Side-chain choices for a minibinder against an SCP2 domain-containing protein

The binder covers a surface made mostly of beta strands, where aromatic and aliphatic side chains lie among charged ones, with a little helix and loop at the margin. This surface belongs to the target, an SCP2 domain-containing protein from Pseudomonadaceae.

Target sequence: MENHSTPLGPIPAHLVREAVAKKTGLGWVVEFNVATWLNLAVRDDTAIALKISYLDGEKPREVLVDKGNIFGAQRILLCGIARLGVNQKLEAMSLSLETRAPIQSLLVEELFVQAVERQSEKKNGTRRSR

Starting binder, 89 residues: GVKISLENIKEIPKEVLEVVEETVKELEKKYPNADIEVSIKQKSEKEIAVYILAVQNGVKEAHHYYFVKEDGKFVALPESPHPYSTKNQ

Predicted starting complex, target first:
């Protein structure tokens, strides 16, 4: 069984550097809101996954953001919250698509990445609504 | 016009709908002749992604919202002042 990985590129270092870790019962987690609109074509129907590869210190790790299925040529939204477990320090991250067959054509209409700031600090109420 | 696409969601929560309607109203005011696309995808029982795109004469404006359910109510994540976004590159 073969997986085909198609890189979407690294996440800019300033987003990685400014990301805020949230304490959990088992360690720290960093969260990113990720969305991408893709126009793509495949010869054979295939599962597709949007993944983040990242470095926790020197240790490579990977998380799934979203998954779906592609049939022929279509436009698809892949999106979700990536939850990155970090024991050391988040040093770098990049996005990729994983399929079981090569993608014949790919146009990335948009790739959106936003570090998540949780309302865990809202115990004083809010100053304004969103 | 406005086109709405739903994925894995049968009924849009009221608080999500309010944000969508407010955003569409602002976009219609700013771009009176725009084609507006609203995409709403339920990612899990507690998470909903919203994408809103207005296009008028080649000018595009997109809004991304991600809702997380807290204490029984969907709340939008705060917008980052500097999100990373690329298009057609």
């Amino acid at each position: 069984m073969e997986n085909h990985s198609t890189p979407l590129g690294p996440i800019p270092a300033h987003l990685v550097r400014e990301a805020v870790a949230k304490k959990t019962g088992l360690g720290w987690v960093v969260e990113f809101n990720v969305a991408t609109w893709l126009n793509l074509a495949v010869r054979d129907d295939t599962a597709i996954a949007l993944k983040i590869s990242y470095l926790d210190g020197e240790k490579p790790r990977e998380v799934l953001v979203d998954k779906g299925n592609i049939f022929g040529a279509q436009r698809i939204l892949l999106c979700g919250i990536a939850r990155l477990g970090v024991n050391q320090k988040l040093e770098a991250m990049s996005l990729s698509l994983e399929t079981r067959a090569p993608i014949q054509s790919l146009l990335v209409e948009e790739l959106f990445v936003q570090a998540v700031e949780r309302q865990s600090e809202k115990k004083n109420g809010t100053r304004r609504s969103r | 016009g406005v086109k709405i696409s739903l994925e894995n969601i049968k009924e849009i929560p009221k608080e999500v709908l309010e944000v969508v309607e407010e955003t569409v109203k602002e976009l219609e005011k700013k771009y009176p002749n725009a084609d507006i696309e609203v995409s709403i995808k339920q990612k899990s029982e507690k998470e909903i992604a919203v994408y809103i795109l207005a296009v008028q004469n080649g000018v595009k404006e997109a809004h991304h919202y991600y809702f997380v359910k807290e204490d029984g109510k969907f709340v939008a994540l705060p917008e980052s002042p500097h999100p990373y976004s690329t298009k057609n590159q």

All structures and effects on binding described here come from a computer model's assessment of the interface, and none is measured. Each trial makes its substitutions in the running best, initially the starting binder, and is judged against it.

Does K43->M/A62->T weaken or strengthen the binder's association with the target? It is predicted to do neither, and the starting binder stays. On the binder's second strand, K43 forms a salt bridge with target D66 and a hydrogen bond to the backbone of target C79. Methionine only rests against these residues. On the fourth strand, threonine replaces an alanine that hardly reaches target E110 and makes a hydrogen bond to it. A loss and a gain may cancel, though the trial cannot separate them.

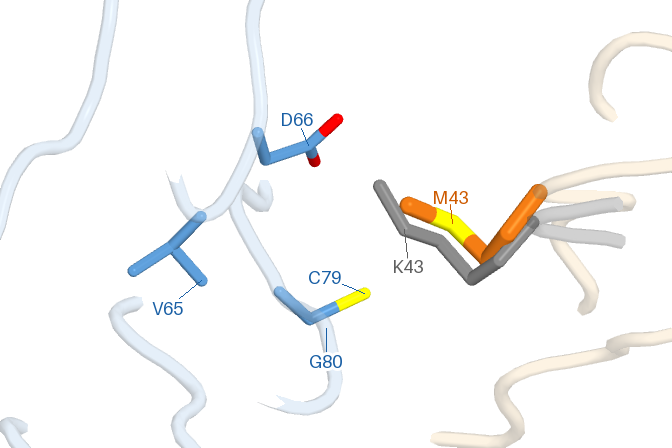
K43->M beside target D66 and C79, with the old side chain in gray, the new one in orange and target residues in blue. Dashes in these pictures mark polar contacts in a single prediction; the text follows the consensus of the predictions, so the two can differ.

Does the Y84->Q variant hold on to the target more tightly? Seemingly not; its predicted grip stays similar, and tyrosine is retained. Y84, on the binder's sixth strand, lies against target P12, L15 and V113 and pairs with V113 backbone to backbone. Glutamine touches target E110 instead, and the binder shifts, losing contacts from its H64, S80 and P83. These losses do not explain why the variant holds its own.

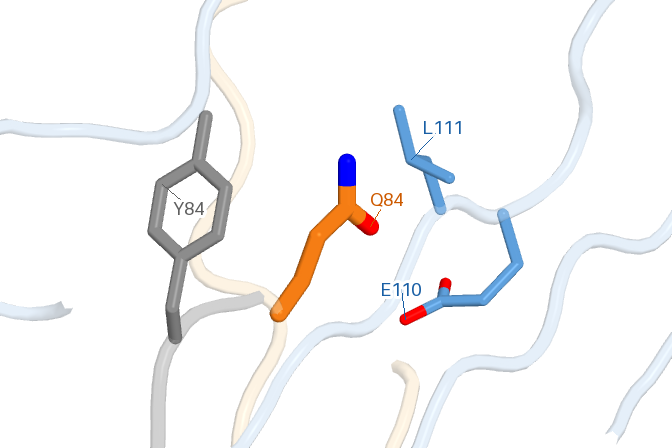
Y84->Q near target E110 and L111, with the old binder laid onto the new pose.

Does the L77->V variant bind more tightly than the running best? No, computed binding is essentially unchanged, and leucine stays. Either side chain at this binder loop position touches target V116. Nearby, binder S80 trades packing against target Q114 for a backbone hydrogen bond to it and contact with target A115. A smaller aliphatic residue appears sufficient at position 77.

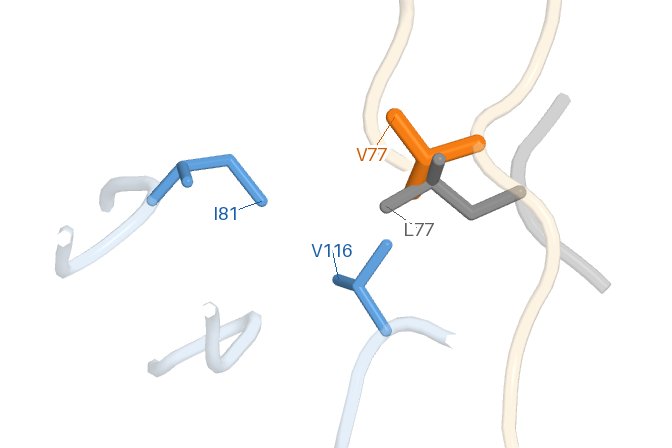
L77->V with target I81 and V116.

Does A62->S favour or disfavour binding? It favours binding in the prediction and joins the running best. Where alanine only grazes target E110, the serine hydroxyl forms a hydrogen bond with it. Elsewhere, binder K41 gains contact with target C79 as binder A49 loses it, and binder Y84 reaches target I11. A small donor beside a carboxylate is a plausible source of the gain. Threonine also bonds to E110 in the first trial, where the accompanying substitution may mask a benefit.

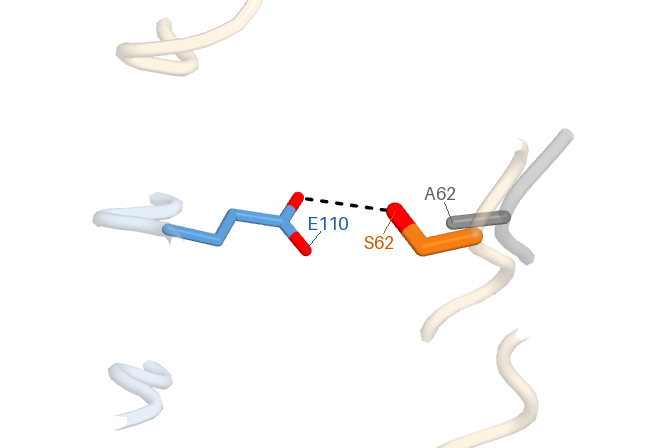
A62->S next to target E110.

Should Y84->V be avoided? Yes, predicted binding drops, so tyrosine remains. Valine touches target P12 and L15 but gives up the tyrosine's contacts with target I11 and V113, including the backbone pairing. The binder also shifts, and its T86 loses a hydrogen bond to the backbone of target L111. A short, branched side chain may seat this strand poorly. Since glutamine is tolerated despite its own shift, losing the aromatic ring cannot be the whole explanation.

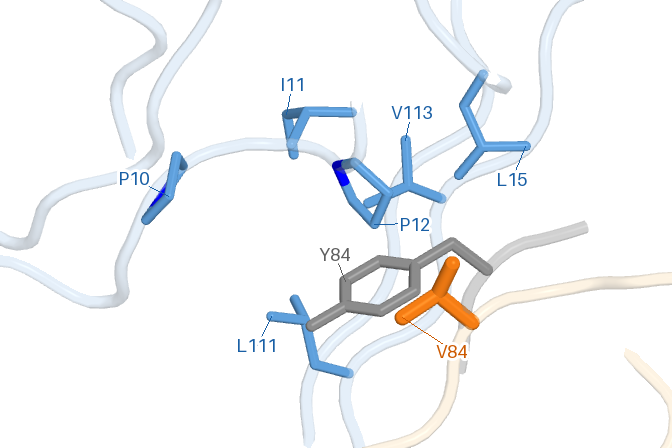
Y84->V among target I11, P12, L15, L111 and V113.

Does T86->H weaken or strengthen the association? Neither, according to the model, and it is not adopted. T86, on the binder's sixth strand, pairs its backbone with target L111, adding a further hydrogen bond and some packing there. Histidine keeps only the backbone pairing. This suggests that the main chain does the important work at this position.

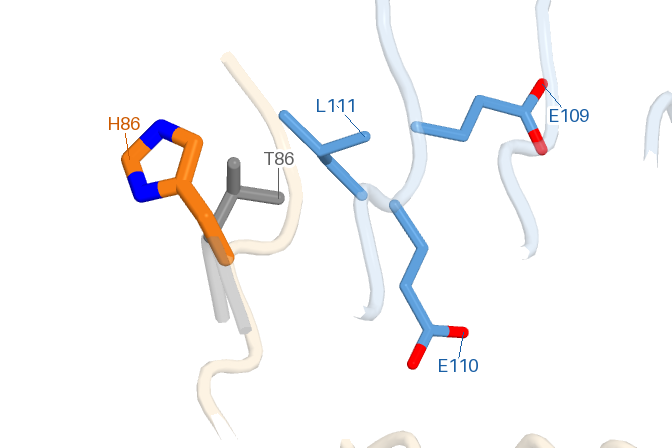
T86->H alongside target E109, E110 and L111.

Does the E79->V variant grip the target more tightly? Seemingly yes, by prediction, and V79 is carried forward with S62. This binder loop residue lies against target Q114 both before and after, so the contacts alone do not explain the improvement. One possibility is that a compact nonpolar side chain is easier to shield from water than a charged glutamate.

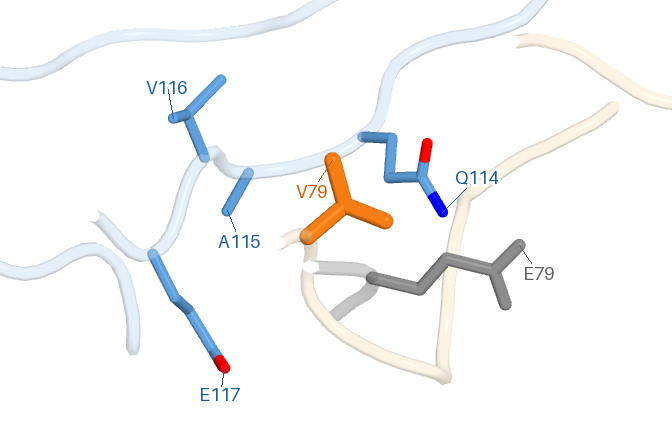
E79->V beside the target stretch from Q114 to E117.

Does the S62->H/L77->W variant bind more tightly than the running best? No; modelled binding is far weaker, and both substitutions are dropped. Histidine leans on target E110 and F112 without the serine's hydrogen bond. Tryptophan retains the leucine's contacts with target I81 and V116 and extends to target E31 and R118. Meanwhile, binder Y51 loses its hydrogen bonds to target W37 and E110. The added bulk may disturb the fit, but this pair does not reveal how much each substitution costs.

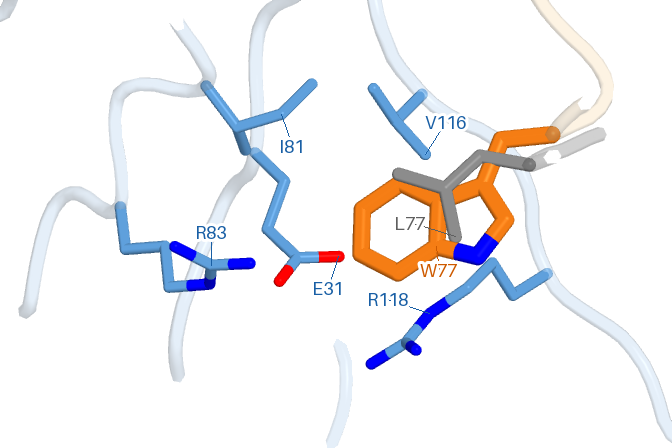
L77->W with target E31, I81, V116 and R118.

Is Y84->T favourable or unfavourable for binding? It is predicted to be unfavourable, and the running best stands. Threonine preserves the backbone pairing with target V113 and the contact with target P12, but no longer packs against target I11 or V113. Backbone pairing alone therefore seems insufficient. Threonine and valine are both short and branched at the beta carbon, a shape that appears to suit this site less well than the longer tyrosine or glutamine.

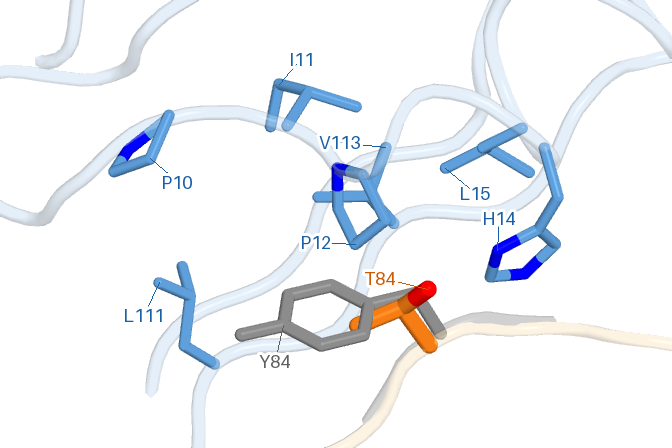
Y84->T among target I11, P12, L15 and V113.

Should E37->Y/K43->N be avoided? Yes, computed binding falls sharply, and the pair is discarded. On the binder's second strand, E37 lies against target W37 and forms a salt bridge with target R75, while K43 bridges to target D66 and bonds to the backbone of target C79. Tyrosine merely brushes R75, and asparagine scarcely reaches target C79 and G80. Removing both charge pairings probably loosens this strand, although the share of each is unresolved.

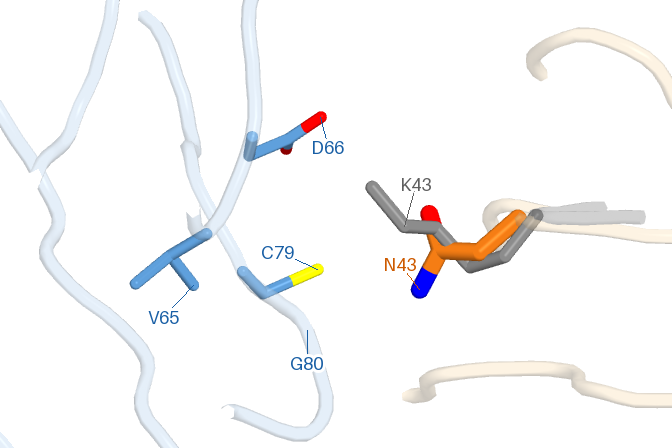
K43->N near target D66, C79 and G80.

Does E37->M weaken or strengthen the association? It weakens the predicted association, so glutamate stays. Methionine still touches target W37 and R75, but it has no charge with which to form the salt bridge. With this substitution made alone, the likely lesson is that R75 needs an acidic partner, which also fits the poor result of the pair containing tyrosine here.

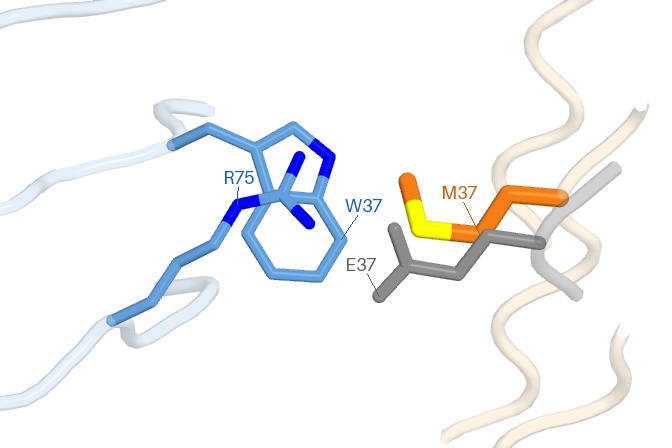
E37->M with target W37 and R75.

Does the S62->H/S80->T variant hold the target more firmly? Seemingly not; its modelled grip loosens, and both serines are kept. In the binder loop, threonine maintains the backbone hydrogen bonds to target Q114 and A115 and adds contact with target E117. Histidine this time does bond to target E110, yet binder Y51 again loses its hydrogen bonds to target W37 and E110. That loss occurs in both H62 variants, hinting that the ring crowds its neighbour, but neither variant isolates the histidine.

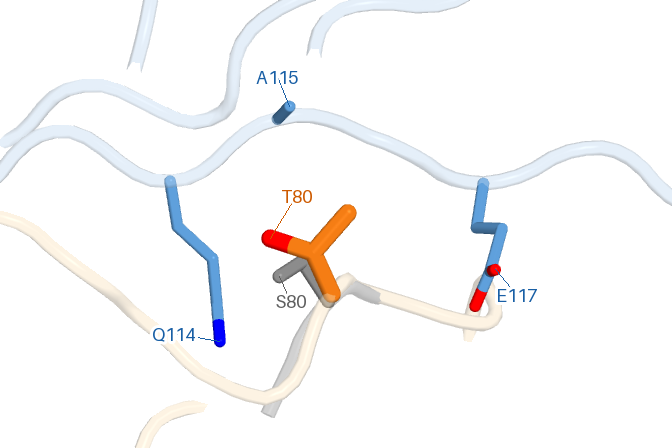
S80->T beside target Q114, A115 and E117.

Does the L77->Y variant bind more tightly than the running best? No; binding is expected to be much weaker, and leucine remains. Tyrosine keeps the contacts with target I81 and V116 and even adds hydrogen bonds to target E31 and R118. Elsewhere some packing is gained, but binder E37 no longer rests on target W37, nor binder Y51 on target L77. Given that valine is tolerated, a large ring at binder position 77 may strain the wider fit by more than its new bonds repay.

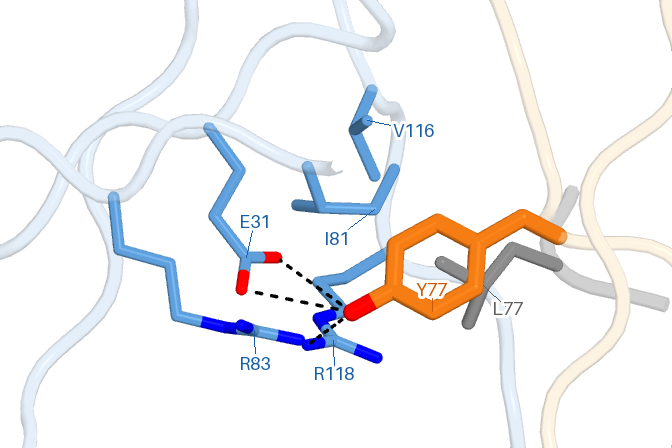
L77->Y among target E31, I81, V116 and R118.

Does E47->D/L77->W favour or disfavour binding? It strongly disfavours predicted binding and is set aside. E47, on the binder's third strand, forms a salt bridge with target R83, whereas the shorter aspartate makes no lasting contact with the target. Tryptophan spreads beyond the leucine's partners to target E31, R83 and R118. Either substitution could contribute, but every variant with a large aromatic at binder position 77 fares far worse, consistent with a size limit.

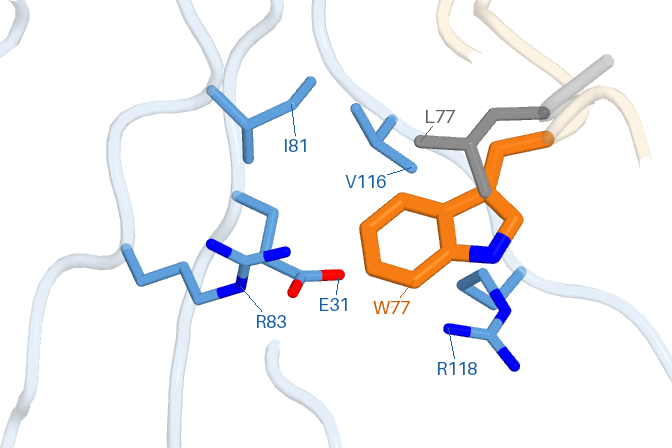
L77->W with target E31, I81, R83, V116 and R118.

Should Y51->F/H64->M be avoided? No, it greatly boosts predicted binding, and both substitutions enter the running best. On the binder's third strand, Y51 hydrogen bonds to target W37 and E110 and lies against target W37 and L77. Without the hydroxyl, phenylalanine settles among target A35, W37, L77, E110 and F112. On the fourth strand, methionine keeps the histidine's contact with target F112 and also reaches target N33, V34 and G80.

This largely nonpolar patch seems to reward hydrophobic packing over polar groups, though neither substitution can take the credit alone. The result also shows that the Y51 hydrogen bonds, lost in several poorer variants, are not essential in the model.

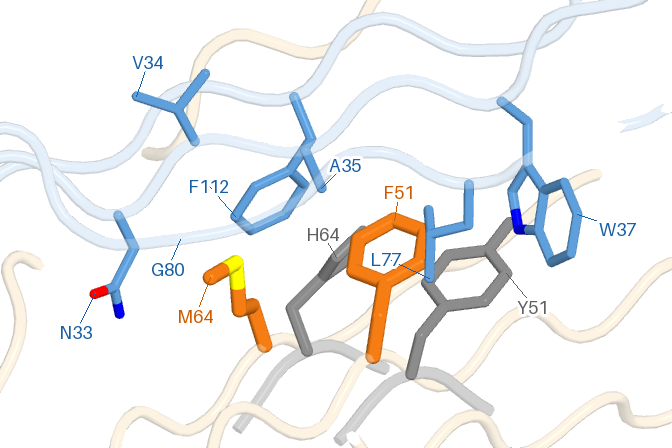
Y51->F/H64->M against target N33, V34, A35, W37, L77, G80 and F112.

Does S39->G/K87->R weaken or strengthen the association? The prediction is that it does neither, so the running best is unchanged. On the binder's second strand, serine and glycine alike only skim target W37 and L77. Binder K87, in a loop, has faint contact with target V108 and E109, and arginine finds no steady partner. Both side chains appear to contribute little in this design.

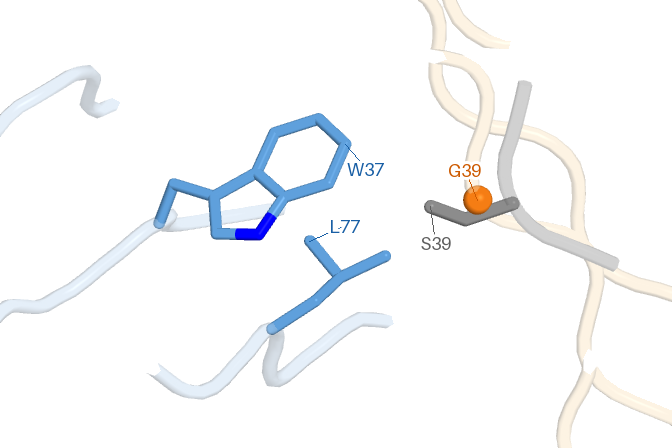
S39->G near target W37 and L77.

Does the V79->S/P83->V variant hold on more tightly? Seemingly not; its computed grip is similar, and the pair is not kept. Serine gives up the valine's contact with target V116 but stays against target Q114 and hydrogen bonds to it. At binder loop position 83, valine covers target F112 and Q114 as proline does. Unless the two effects offset each other, position 79 may need only a small, uncharged residue, which need not be hydrophobic.

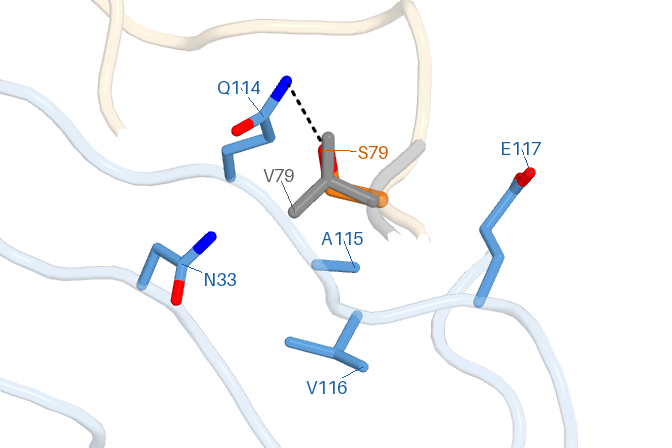
V79->S beside target Q114, A115, V116 and E117.

The best design overall carries Y51->F/A62->S/H64->M/E79->V. It is predicted to bind far better than the starting binder, and its interface is modelled with confidence.

Final sequence: GVKISLENIKEIPKEVLEVVEETVKELEKKYPNADIEVSIKQKSEKEIAVFILAVQNGVKESHMYYFVKEDGKFVALPVSPHPYSTKNQ

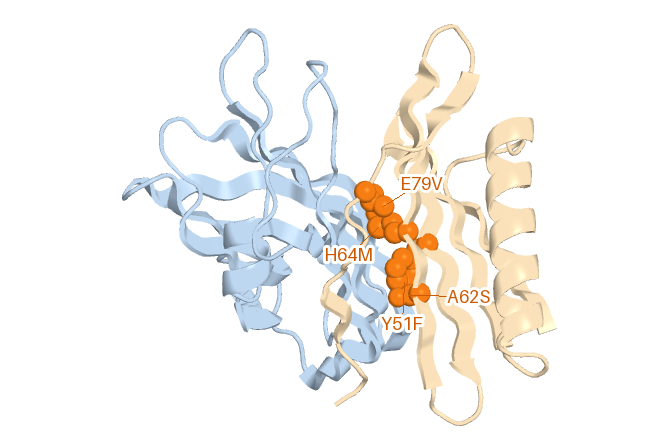
The whole final complex, with the target in pale blue, the binder in pale orange and the side chains that differ from the start as orange spheres.

Against this target, the predictions favour a nonpolar centre supported by matched charges. Binder F51 and M64 together cover the patch around target A35, W37 and F112, and a small hydroxyl at binder position 62 serves target E110. Binder E37 is best left acidic, facing target R75. The best design also keeps binder K41 and K43 opposite target D66 and binder E47 opposite target R83, though their separate contributions are untested.

Along the target's edge, the favoured design pairs the backbones of binder Y84 and T86 with target V113 and L111. In the binder loop, the predictions favour a modest aliphatic residue at 77 and a small, uncharged one such as valine at 79, while binder positions 39, 83, 86 and 87 appear more forgiving. They argue against large aromatics at 77, short beta-branched residues at 84, loss of the charge at 37 and, less certainly, histidine at 62.